Mutating a helical minibinder against a Plectus sambesii C-type lectin domain

The binder covered a surface formed by a helix and neighboring loops of a C-type lectin domain-containing protein from Plectus sambesii, where exposed hydrophobic side chains lay among charged ones. The binder had 81 residues, with two helices joined by a loop. All structures and binding outcomes here were predictions, with no experimental measurements behind them.

Target sequence: MRCLSIILSLFLVVSTSSQECPDGWRSSEVVSNKCYYVSAQKKIWFDAEEFCTNAQPNAHLISITSAFENDNVEAVVISTPSVSVCDQIWIGGKDFVMDGNFTWTDGRPWIYASWDAGQPDPNQRCVSSMARTTGQWKTESCGFENCFICEMYRGGSSTEFSRN

Starting binder: QKETDEEYIERLRKKLKNIEEDRPLLQKVVNRYKKRPGKGNSGHYKKLRIYAKDLKNNKKEIRKLRKELKKAEKEFKKKNQ

Each trial mutated the working design, meaning the best binder up to that point. Target residues are labeled as such, and all others belong to the binder.

Trial 1. K14D+E61L changed K14 in helix 1, which grazed target N123, and E61 in helix 2, which lay against target V97. Binding to the target dropped, per the model. No reliable pose emerged, and the old contacts did not reveal which mutation was responsible.

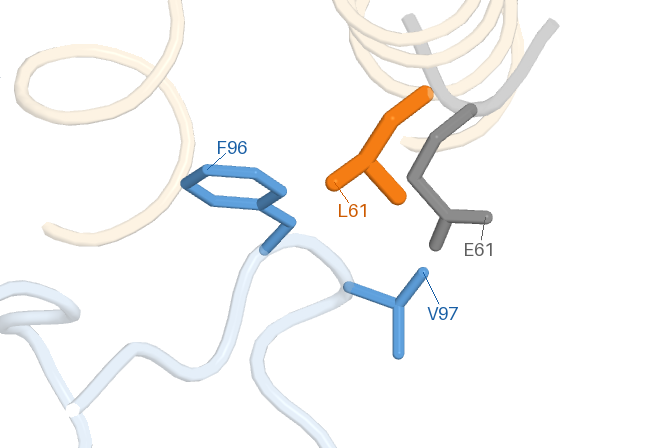
E61L near target F96 and V97, with the old side chain gray, the new one orange and target residues blue. Throughout, dashed lines are the polar contacts of just the one model drawn; a bond that most other predictions lack is treated as absent in the text.

Trial 2. R32Y+K47H+I50W altered both helices. R32 formed salt bridges with target D47 and E50, K47 hydrogen-bonded to the backbone of target T53, and I50 brushed target R163. This binder was predicted to engage the target far less tightly than the working design. It could not be placed confidently, perhaps because tyrosine could not replace the salt bridges or tryptophan was too bulky.

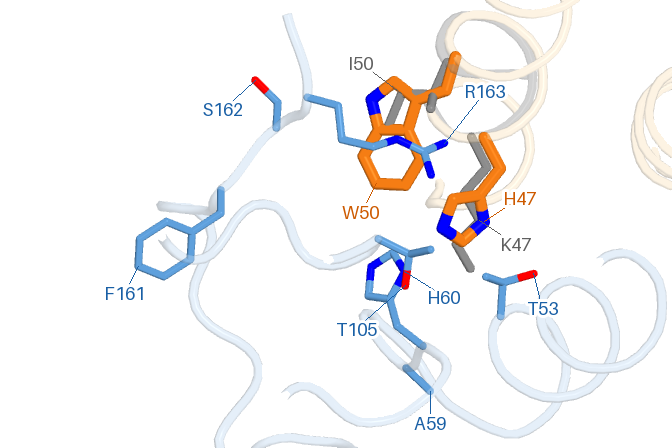
I50W and K47H laid onto the earlier pose, near target T53, H60 and R163.

Trial 3. D22K+D54S replaced two aspartates. D22 in helix 1 paired with target K94 and R125, while D54 in helix 2 touched target F96 and paired with target R163. The predicted call was a large reduction in binding. The pose was uncertain, and a lysine facing two positive target side chains would probably have been repelled.

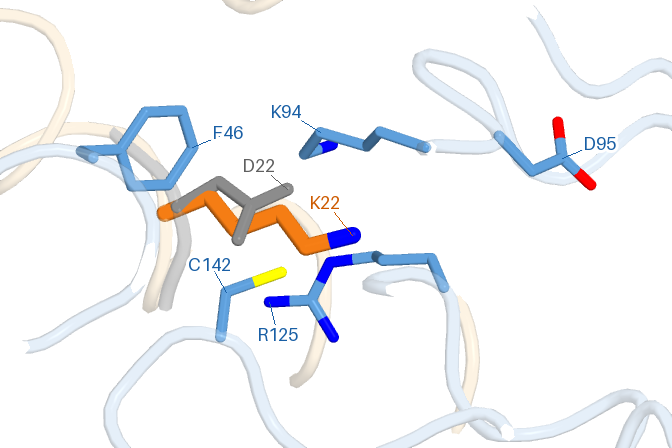
D22K laid onto the earlier pose, near target F46, K94 and R125.

Trial 4. K47H+I50L revisited the helix 2 residues that contacted target T53 and, faintly, target R163. Modelled binding rose, and both mutations were kept. In a shifted pose, H47 hydrogen-bonded to target E49, L50 rested on target F96, Y51 met target F46 and F96, and D54 paired with target K94. Helix 1 lost some contacts, but better burial of the target's aromatic rings plausibly outweighed them.

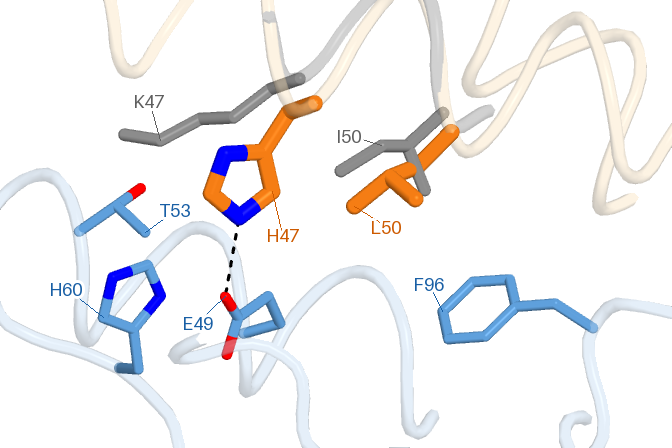
K47H and I50L near target E49, T53 and F96, with the old binder laid onto the new pose.

Trial 5. L25A+D54Q+E61K changed L25 in helix 1, which covered target I44 and F46; D54, now paired with target K94 and R125; and E61, now against target M98. The variant was predicted to bind much more weakly than the working design. No dependable pose remained. Shortening L25 may have uncovered hydrophobic surface just as the acidic partner at position 54 was removed.

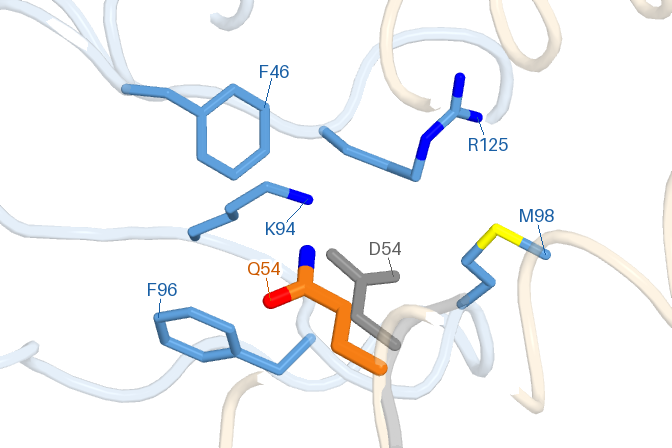
D54Q near target K94, F96 and R125.

Trial 6. D22W+R32S+K46G replaced D22, paired with target R125; R32, paired with target D47 and E50; and K46 in helix 2, which had no stable contact. The prediction was sharply reduced binding. The model settled on no pose, probably reflecting the loss of both sets of salt bridges, although glycine could also have loosened the helix.

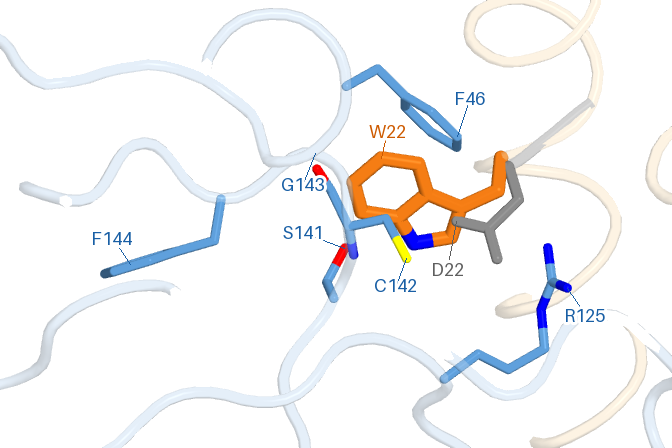
D22W laid onto the earlier pose, near target F46, R125 and C142.

Trial 7. K15R changed a helix 1 lysine that lay against target N123. Binding rose, according to the model, and the mutation was carried forward. R15 hydrogen-bonded to the backbone of target P122, and Y51 gained contact with target W45. Arginine's longer reach and extra hydrogen-bond donors likely suited this loop.

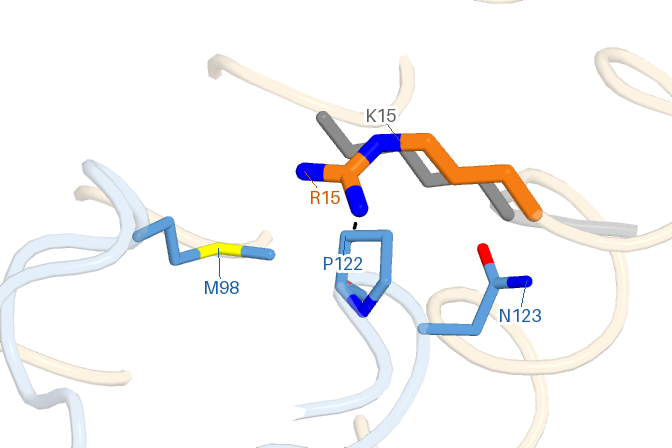
K15R near target M98, P122 and N123.

Trial 8. K46H replaced a lysine that only skimmed target E160 and S162. This binder was expected to engage the target about as tightly as the working design, and it was not kept. H46 made no lasting contact, suggesting a peripheral position.

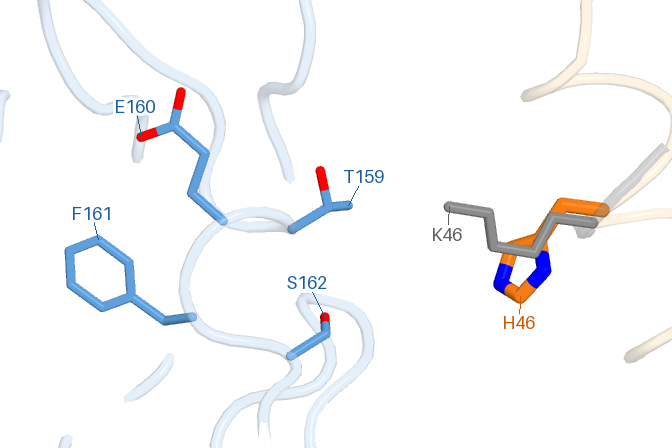
K46H near target E160, F161 and S162.

Trial 9. D22E+K53E+D54A changed D22, paired with target R125; K53 in helix 2, which grazed target V97; and D54, paired with target K94 and R125. The predicted call was enhanced binding, and all three were kept. E22 reached both target K94 and R125, E53 made no stable contact, and A54 lightly touched target F96. The longer acid apparently took over the role of D54, although its contribution was not isolated. R15 also came near the like-charged target R125.

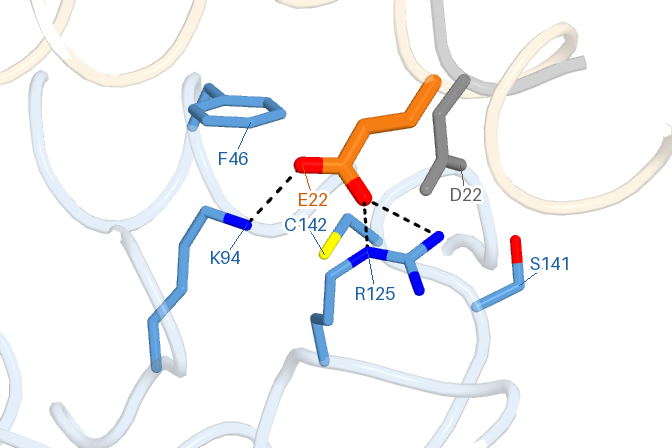
D22E near target F46, K94 and R125.

Trial 10. R15K+Y51D changed R15, bonded to the backbone of target P122, and Y51, which lay on target F46 and F96. Modelled binding fell steeply, leaving no credible pose. Because earlier designs had docked with K15, the likelier cause was putting a charged aspartate in place of a ring among aromatic side chains.

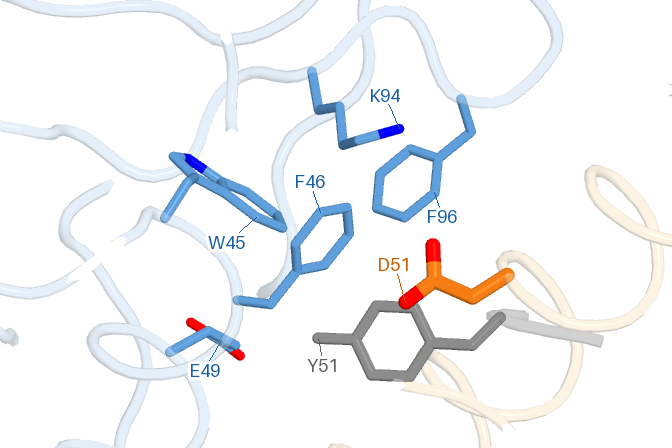
Y51D near target W45, F46 and F96.

Trial 11. V29L+R49Y+N57Y enlarged or reshaped three side chains. V29 in helix 1 touched target F46; in helix 2, R49 had no stable contact and N57 brushed target F96, V97 and M98. The variant was predicted to hold the target far less tightly than the working design. Its placement was uncertain, with crowding at position 29 or 57 a possible cause.

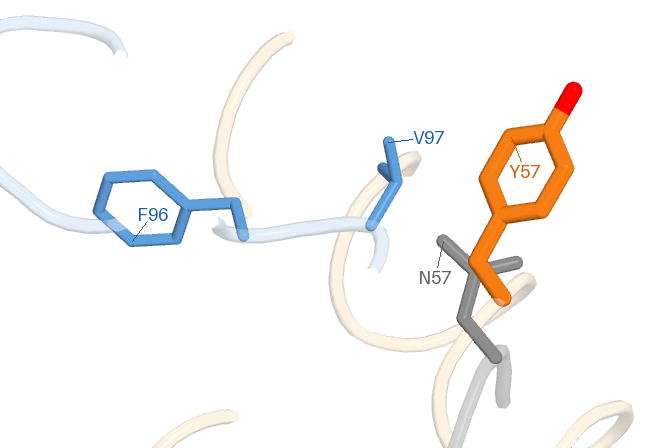
N57Y near target F96 and V97.

Trial 12. R49K+E61A changed the noncontacting R49 and E61, which rested on target M98. The prediction was essentially unchanged binding, so neither was kept. K49 stayed clear of the target, A61 still touched target M98, and K14 settled against target N123. That contact at position 61 apparently needed no carboxylate.

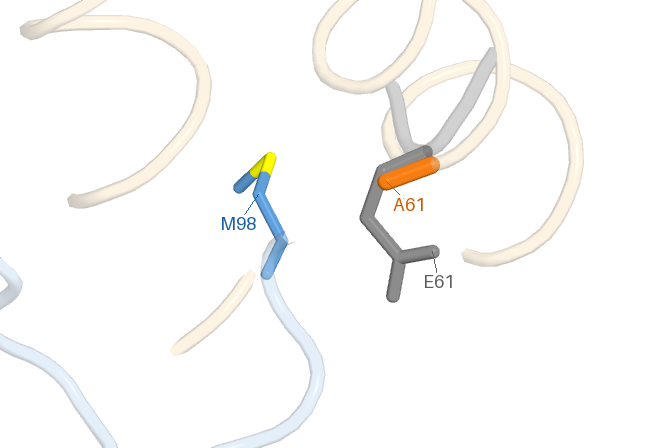
E61A beside target M98.

Trial 13. K46Q+A54F+E61K changed three helix 2 residues: K46 skimmed target F161 and S162, A54 grazed target F96, and E61 touched target M98. Binding dropped greatly, per the model, and no pose was trustworthy. Phenylalanine may not have fitted at position 54, but E61K, shared with trial 5, was also suspect.

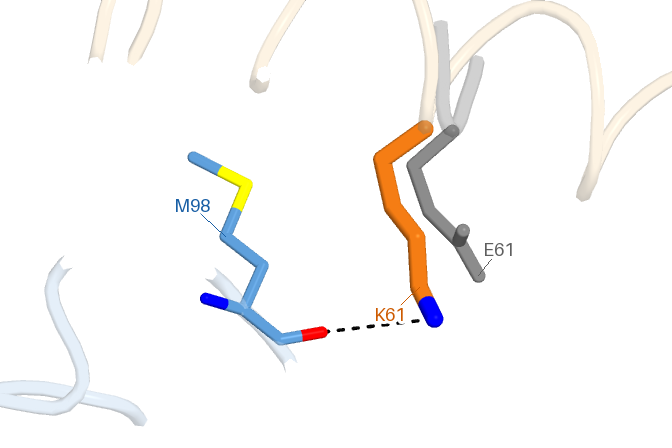
E61K beside target M98.

Trial 14. N18V+E22D+K39Y changed N18 in helix 1, hydrogen-bonded to target N123 and R125; E22, paired with target K94 and R125; and loop residue K39, which had no stable contact. Predicted engagement was far weaker than for the working design, without a reliable pose. With D54 gone, the shorter D22 may have left target K94 unpaired, and branched valine is also poorly suited to helices.

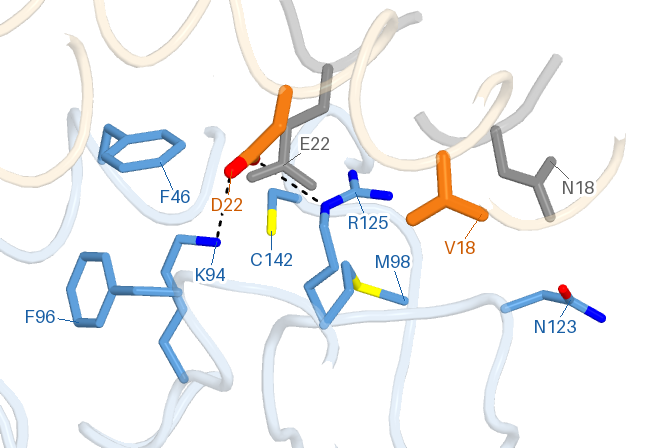
E22D and N18V near target K94, N123 and R125.

Trial 15. K14E+R49K+A54S changed K14 and A54, which lightly touched target N123 and F96 respectively, and the noncontacting R49. The predicted call was little effect on binding, and the working design stayed. S54 lay against target F96 and hydrogen-bonded to its backbone, while E14 and K49 added no contacts. This tolerance of serine pointed toward D22K as the main liability in trial 3.

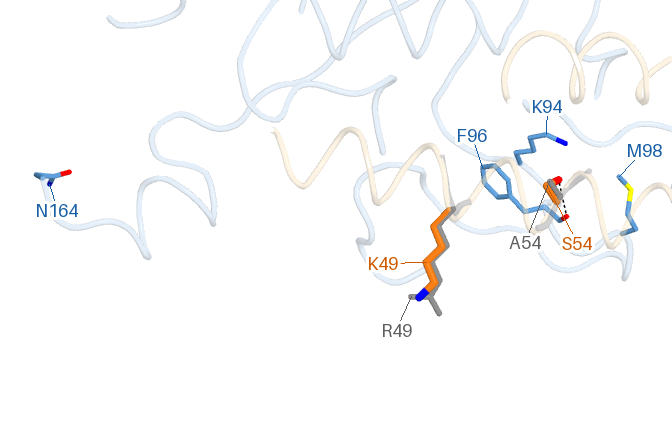
A54S and R49K near target K94, F96 and M98.

Trial 16. R32N+E61D replaced R32, paired with target D47 and E50, and shortened E61 beside target M98. Computed binding fell sharply, and no confident placement was found. As in trials 2 and 6, losing the salt bridges of R32 was a likely cause, though that residue was never mutated alone.

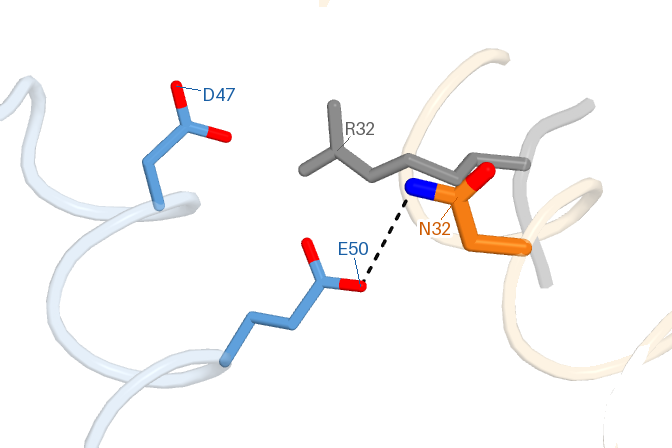
R32N near target D47 and E50.

Trial 17. E22H+K39A+R49E replaced E22, the partner of target K94 and R125, and two residues without stable contacts. This binder was predicted to engage the target much less tightly than the working design. It still docked, with H22 against target F46, R125 and C142, and new contacts from R15 to target M98 and L25 to target G143. The added packing apparently could not compensate for the lost salt bridges.

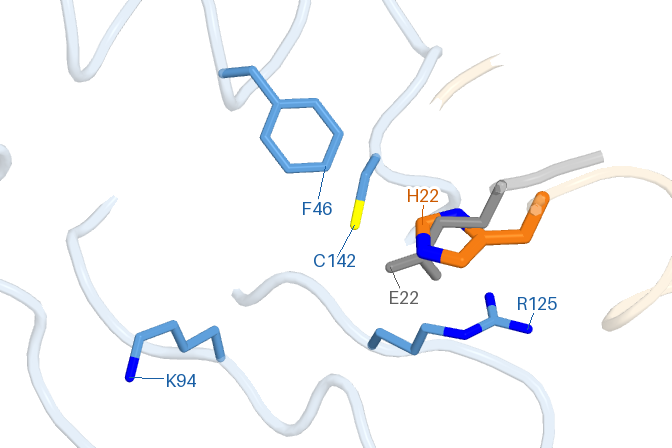
E22H near target F46, K94, R125 and C142.

Trial 18. N18A+I19F+E53L changed N18, hydrogen-bonded to target N123 and R125; I19 in helix 1, which lay on target M98; and the noncontacting E53. The prediction was enhanced binding, and all three were kept. A18 touched target N123, F19 spanned target M98 and R125, and L53 stayed off the target. N57 gained a hydrogen bond to the backbone of target V97, while E61 left target M98. Broader packing by phenylalanine and the helix preference of alanine and leucine may all have contributed.

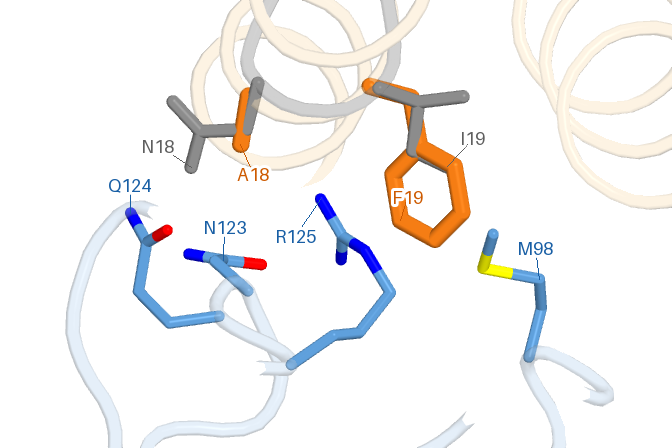
N18A and I19F near target M98, N123 and R125.

The trial 18 binder was the best overall, with a confidently modelled interface and far stronger predicted binding than the start. It carried K15R+N18A+I19F+D22E+K47H+I50L+K53L+D54A.

Final binder: QKETDEEYIERLRKRLKAFEEERPLLQKVVNRYKKRPGKGNSGHYKHLRLYALALKNNKKEIRKLRKELKKAEKEFKKKNQ

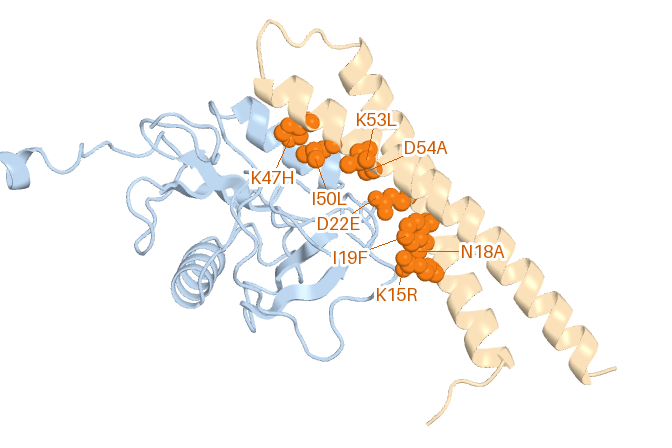
The final complex, with the target pale blue, the binder pale orange and side chains differing from the start as orange spheres.

The predictions favored a hydrophobic center, with L25, L26 and V29 on target F46, L50 on target F96, and aromatic Y51 across target W45, F46 and F96. Around it they favored complementary charges: glutamate at position 22 for target K94 and R125, R32 for target D47 and E50, and loop residue R36 for target E50. R15, H47 and N57 supplied hydrogen bonds to target P122, E49 and V97 respectively, while F19 covered target M98. Once E22 was present, a small alanine or serine suited position 54.

The predictions disfavored variants that removed the acid at 22, the arginine at 32 or the ring at 51, or added large aromatics at 50, 54 or 57. Those changes always came with other mutations, so their individual costs remained inferences.